# Fitting a nanobody to a Phenylobacterium glycosyltransferase

How does a binder cover a surface where greasy side chains, charged groups and bare backbone lie side by side? Burying the hydrocarbon is favorable, but any polar group buried with it loses water and needs a new partner. That is the problem posed by this site on a cell wall biosynthesis glycosyltransferase from an unclassified Phenylobacterium. Every structure and binding effect here is a model's prediction, and none is an experimental finding.

The target, possibly one domain of the full protein: MISVVIPAAQAVRDLAGLLPALVPAVVSGLVREAILVDPAPDGAMLAICEDSGAGLASDLASALERARGELILALPPALRLRPGWEESLRRHLESGGGPALVCAAPPSLIERLTGPRLAGVLLPADRARERKPADLAGLRRRLGRAALLT

The starting nanobody: QVQLVESGGGLVQAGDSLRLSCAASGRTSDIYTMAWFRQAPGKEREFVAAIRWDSGRTYYADSVRGRFTISKDNAKNTVNLRMNSLKSEDTAIYYCAASDVSFSVLRFLPRIYRYWGQGTQVTVSS

Residues are numbered sequentially along each chain, without an antibody numbering scheme. The binder's CDR3 loop lies across the target's helical Val23, Val26 and Val27, the stretch from Val31 to Ala34, and a helix end at Ser52 and Gly53. CDR1 meets the target's Arg68, and CDR2 reaches its Glu50.

## CDR3 at the helix end

The first mutation is Ser104Thr, at a binder serine that forms a backbone-to-backbone hydrogen bond with the target's Ser52. Is this mutant predicted to bind more or less avidly than the starting design?

About equally avidly, so serine stays. Threonine keeps the backbone bond, and its extra methyl group makes no new contact.

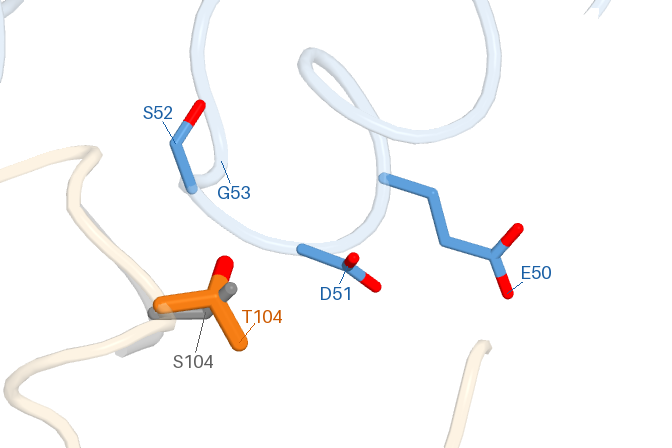
Ser104Thr beside the target's Glu50, Asp51, Ser52 and Gly53, with the old side chain in gray, the new one in orange and target residues in blue. In every panel, a dashed line is a polar contact in that particular model; the discussion ignores those that don't recur across predictions.

Ser104Ile replaces the same backbone-bonded serine with a larger, nonpolar residue. Would it change the predicted binding?

Yes, binding is modelled as far stronger, and this becomes the best design so far. Isoleucine keeps the bond and packs against the target's Ser52 and Gly53, while the binder's Val105 gains its own backbone bond to Ser52. Glycine leaves the backbone exposed, and isoleucine probably covers it while steadying the loop.

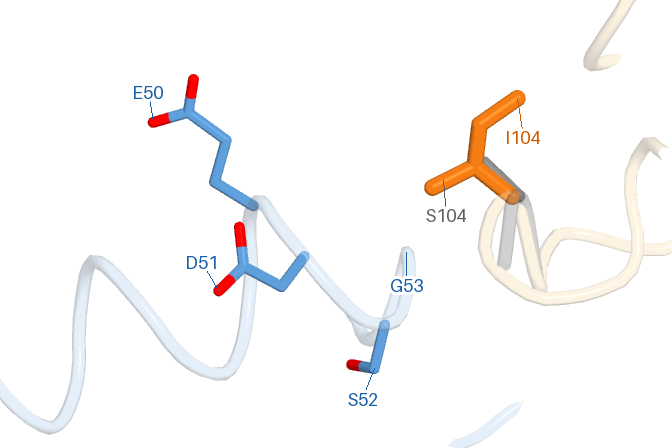
Ser104Ile near the target's Ser52 and Gly53.

Ile104Leu swaps that isoleucine, resting on the target's Ser52 and Gly53, for its isomer. Does the mutant gain or lose predicted affinity?

It loses a great deal, and isoleucine stays. The model cannot place this binder reliably, so there are no contacts to interpret. Leucine branches one carbon farther from the backbone, which suggests that shape matters here as well as greasiness.

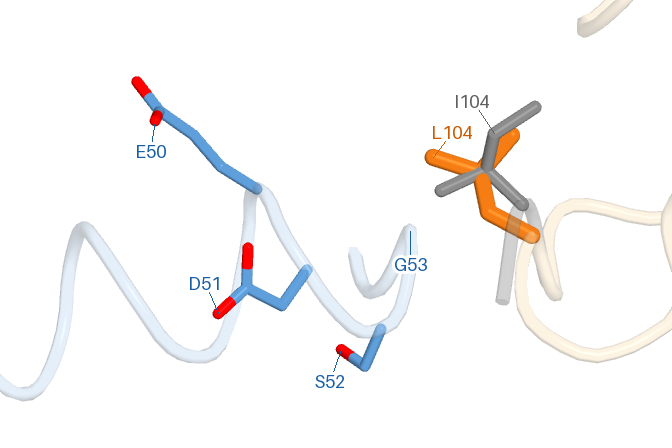
Ile104Leu with the target's Glu50 through Gly53.

## Along the CDR3 loop

Ser102Gly removes a binder side chain that hydrogen-bonds to the backbone of the target's Gly53. This serine also lies against the target's Glu33 and pairs backbones with its Arg32. Would skipping this mutant mean missing a better binder?

No, predicted binding declines steeply and the serine is kept. No trustworthy pose emerges. Losing the hydroxyl's bond and making the loop more flexible could both contribute.

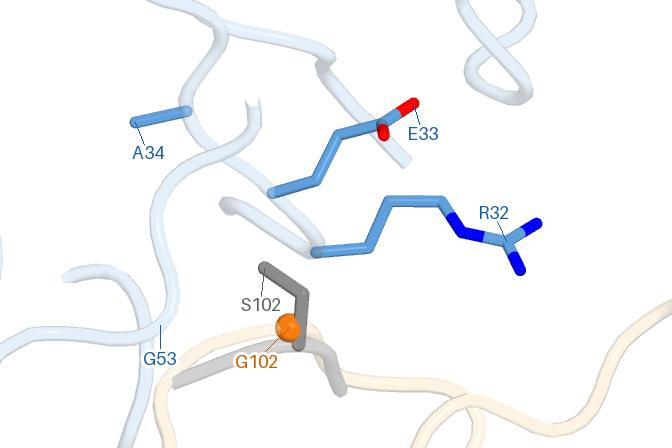
Ser102Gly beside the target's Arg32, Glu33, Ala34 and Gly53.

Leu109Pro changes a binder residue that only grazes the target's Val27. Is it likely to strengthen binding?

No, it is predicted to weaken it greatly, so leucine remains. The binder's placement is uncertain, and so faint a contact does not explain the loss. Proline restricts the backbone and lacks an amide hydrogen, so it may distort CDR3.

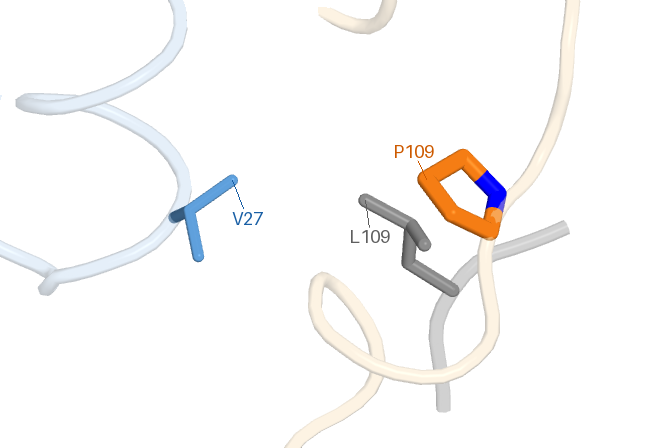
Leu109Pro near the target's Val27.

Asp100Leu removes a negative charge from a binder residue whose backbone hydrogen-bonds to the target's Arg32. Should the mutant bind more or less avidly than the best design so far?

More avidly, by the prediction, and Leu100 is carried forward with Ile104. The backbone bond survives, and the binder's Val101 now packs against the target's Val26. Aspartate had no salt bridge with Arg32 to lose, and leucine may help seat the neighboring valine.

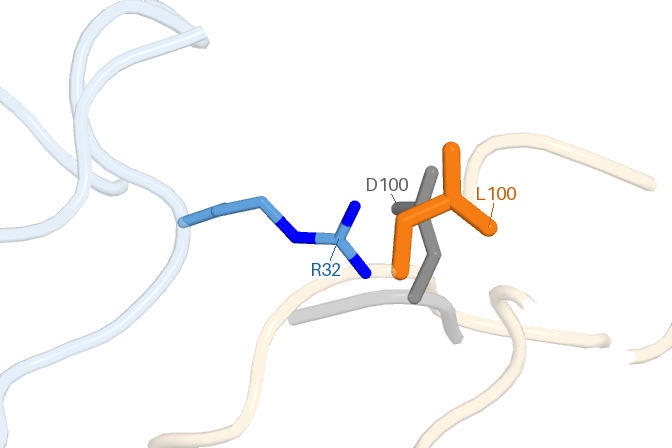
Asp100Leu beside the target's Arg32.

## CDR1 near the target's Arg68

Ser29Arg puts a long, positive side chain on a binder residue whose backbone hydrogen-bonds to the target's Arg68. Would binding be any different?

Essentially no different in the model, and serine stays. The bond disappears and the new arginine merely brushes Arg68, which suggests that this contact contributes little.

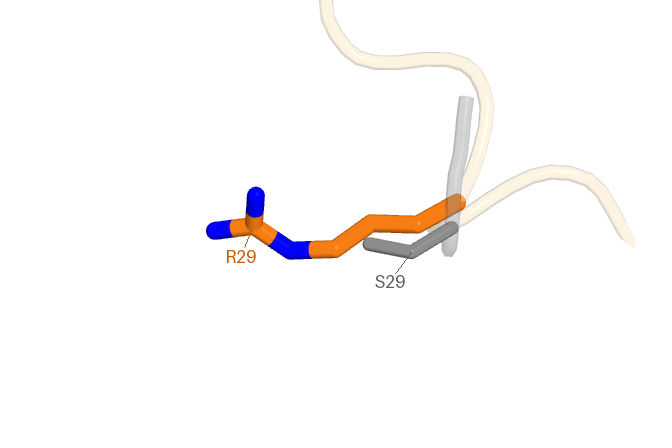
Ser29Arg, with no target residue close enough to be drawn.

Ser29Pro places a rigid ring at the same point of contact with the target's Arg68. Is affinity gained or lost?

Neither; predicted affinity is conserved, and the mutation is not adopted. The backbone bond persists, presumably through the carbonyl oxygen, which proline still offers.

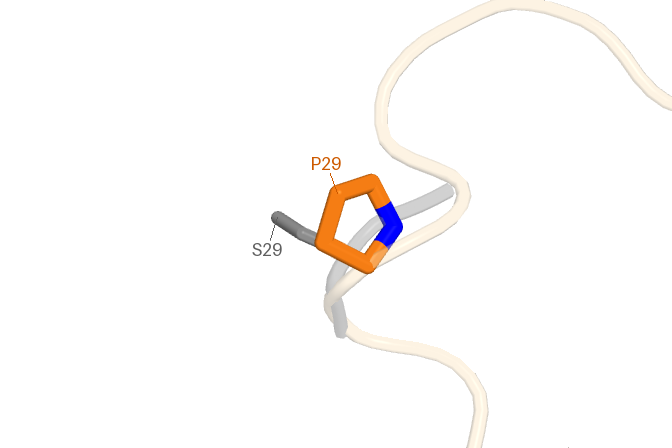
Ser29Pro, with no target residue near enough to appear.

## CDR3 on the hydrophobic patch

Leu106Val shortens a binder side chain that packs against the target's Val23 and Val26. Would leaving it untested mean overlooking a better binder?

No, computed binding falls sharply, so leucine is retained. Valine only skims the target's Val23, Val26 and Val27, and the binder's Val105 stops packing on the target's Ser52. The binder's Phe103 picks up the target's Leu22, and its Arg111 bonds to the backbone of Val27, but these gains do not compensate. Leucine's reach seems necessary to meet the helix.

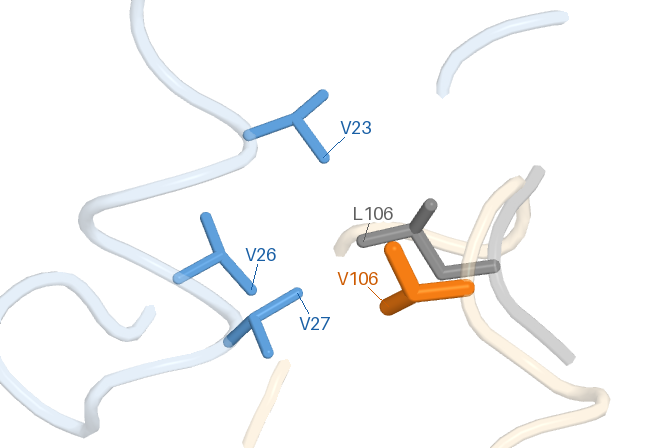
Leu106Val facing the target's Val23, Val26 and Val27.

Phe103Tyr adds a hydroxyl to the binder ring that nestles among the target's Val26, Val31, Arg32, Glu33 and Ala34. Is that likely to tighten binding?

No, binding is predicted to be much weaker, and phenylalanine stays. Tyrosine packs against the target's Leu22, Val26 and Ala34 but loses Val31, Arg32 and Glu33. Its hydroxyl makes no hydrogen bond to the target, and probably shifts the ring in this largely nonpolar pocket.

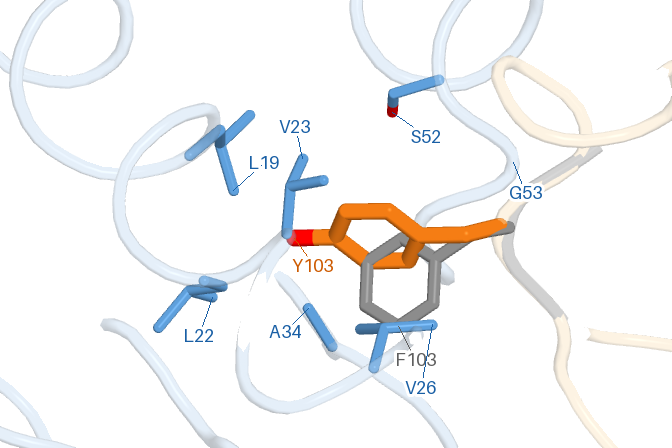
Phe103Tyr among the target's Leu22, Val23, Val26 and Ala34.

## Around the target's Arg68, Ser52 and Glu50

Ile31Val trims a binder CDR1 residue that has only a glancing contact with the target's Arg68. Does the mutant bind more or less avidly?

About equally avidly in the prediction, so isoleucine is left in place. Valine makes the same faint contact, and the missing carbon apparently did little.

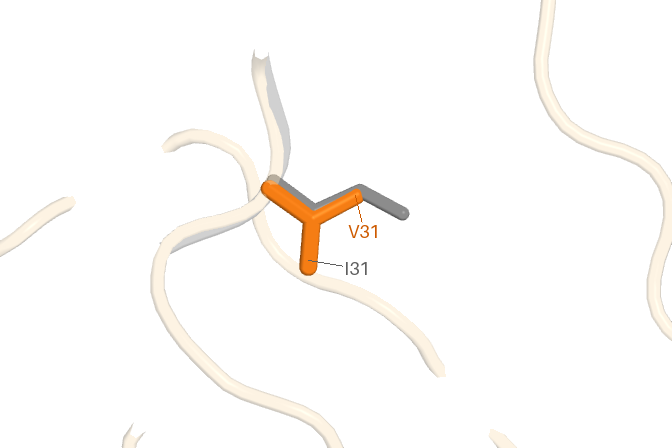
Ile31Val, with no target residue within drawing range.

Ile104Ala cuts back the CDR3 isoleucine, which at this stage packs on the target's Gly53 and pairs backbones with its Ser52. Would the binder hold on any differently?

Yes, far more weakly according to the model, and Ile104 stays. Alanine keeps the backbone bond but no longer covers Gly53, and the binder's Val105 loses its packing on Ser52. A new bond from the binder's Arg57 to the target's Glu50 backbone does not make up for this. Taken with serine, threonine and leucine, the result suggests a need for both nonpolar bulk and branching next to the backbone.

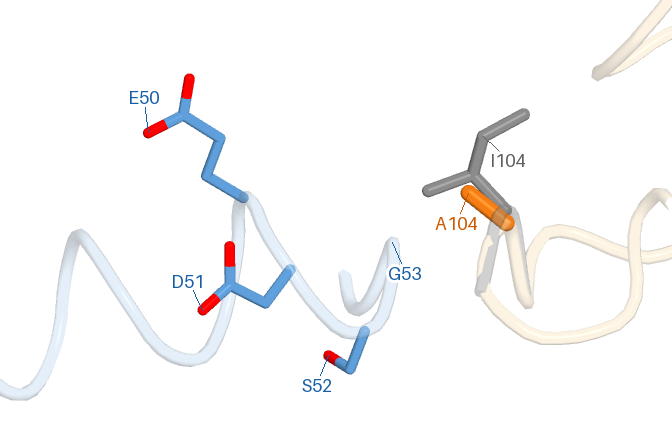
Ile104Ala beside the target's Ser52 and Gly53.

Arg57Asn replaces a binder CDR2 arginine that lies against the target's Glu50 and forms a salt bridge with it. Does affinity rise or fall?

Neither, as far as the model can tell, and arginine remains. Asparagine hardly reaches Glu50. Salt bridges at an interface's edge often yield little because water solvates both charges well, which may be the case here.

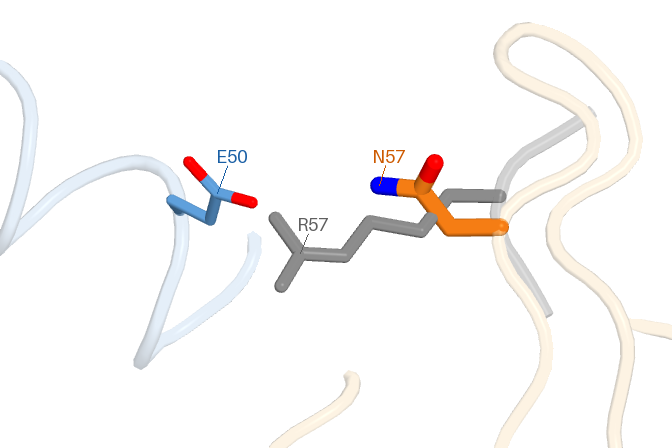
Arg57Asn near the target's Glu50.

Ser29Ala takes the hydroxyl off the CDR1 serine whose backbone bonds to the target's Arg68. Would passing over it cost us a better binder?

No, it is predicted to bind about the same, and serine stays. Alanine keeps the backbone bond. As with arginine and proline, the side chain here seems to matter little.

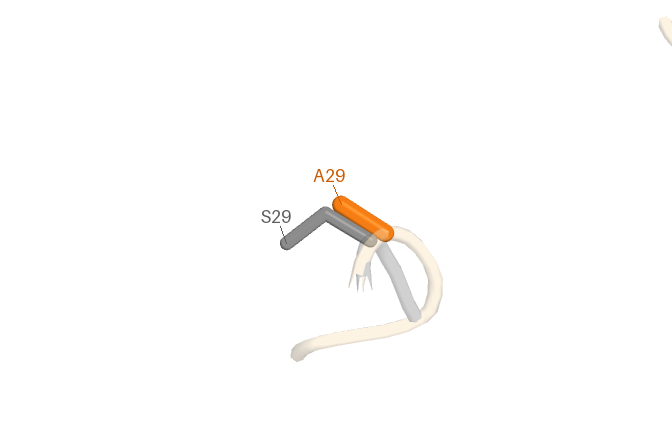
Ser29Ala, with no target residue close enough to show.

## CDR3 beside the target's Val27 and Glu33

Arg111Lys keeps the positive charge of a binder residue that rests against the target's Val27. Is stronger binding likely?

No, the change is computed to be roughly neutral, so arginine is kept. Lysine makes only slight contact with Val27, and the binder's Ser29 loses its bond to the target's Arg68. Neither contact appears essential.

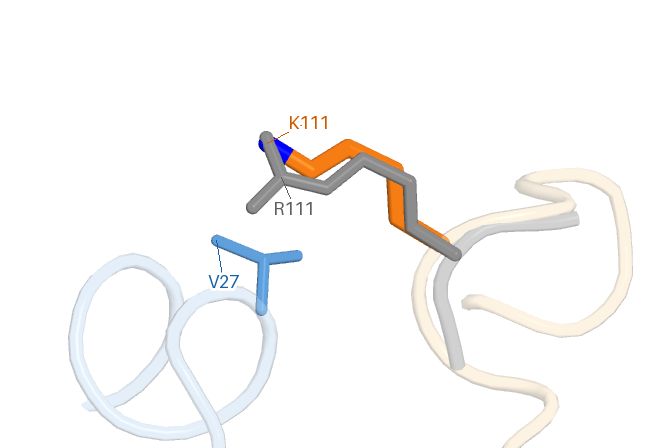
Arg111Lys beside the target's Val27.

Ser102Asn puts an amide in place of the binder hydroxyl that bonds to the target's Gly53 backbone, at the residue that also touches the target's Glu33 and pairs with its Arg32. Is this mutant more or less avid than the best design so far?

More avid, the model predicts, and Asn102 is carried forward. It keeps serine's contacts and adds a hydrogen bond to the backbone of the target's Ala34. The binder's Arg52 also bonds to the Gly53 backbone, and its Phe103 gains packing on the target's Leu22. The amide probably bridges target segments that serine cannot span and glycine cannot bond to through a side chain.

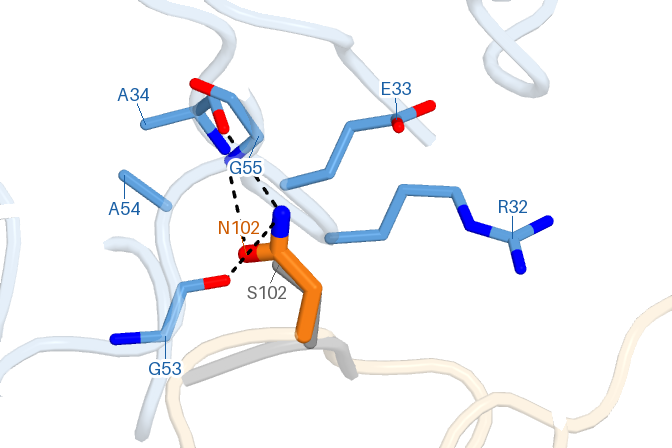
Ser102Asn among the target's Arg32, Glu33, Ala34 and Gly53.

## What this target wants from a binder

The best design overall carries Asp100Leu, Ser102Asn and Ser104Ile. It has a confidently modelled interface and is predicted to bind far better than the starting nanobody.

Its sequence: QVQLVESGGGLVQAGDSLRLSCAASGRTSDIYTMAWFRQAPGKEREFVAAIRWDSGRTYYADSVRGRFTISKDNAKNTVNLRMNSLKSEDTAIYYCAASLVNFIVLRFLPRIYRYWGQGTQVTVSS

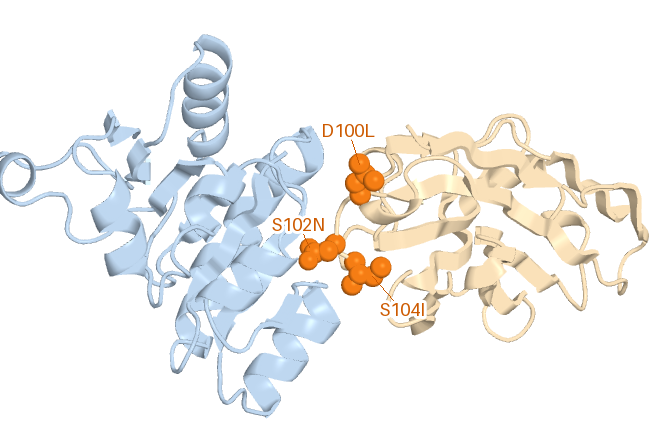
The whole final complex, with the target in pale blue, the binder in pale orange and the side chains that differ from the start as orange spheres.

The predictions favor an interface carried by CDR3, with backbone pairing to the target's Arg32 and Ser52 and closely fitted side chains around it. On the binder, they favor a polar amide at 102 to link the backbones of the target's Ala34 and Gly53, and phenylalanine at 103 for the pocket by the target's Val26. They also favor isoleucine at 104 over the target's Gly53, leucine at 106 to reach the target's Val23 and Val26, and leucine rather than aspartate at 100.

The substitutions tried at binder positions 29, 31, 57 and 111 make little predicted difference, even when a salt bridge or hydrogen bond is lost. The predictions argue against glycine at 102, a hydroxyl on the ring at 103, a small or differently branched side chain at 104, a shorter one at 106, and proline at 109.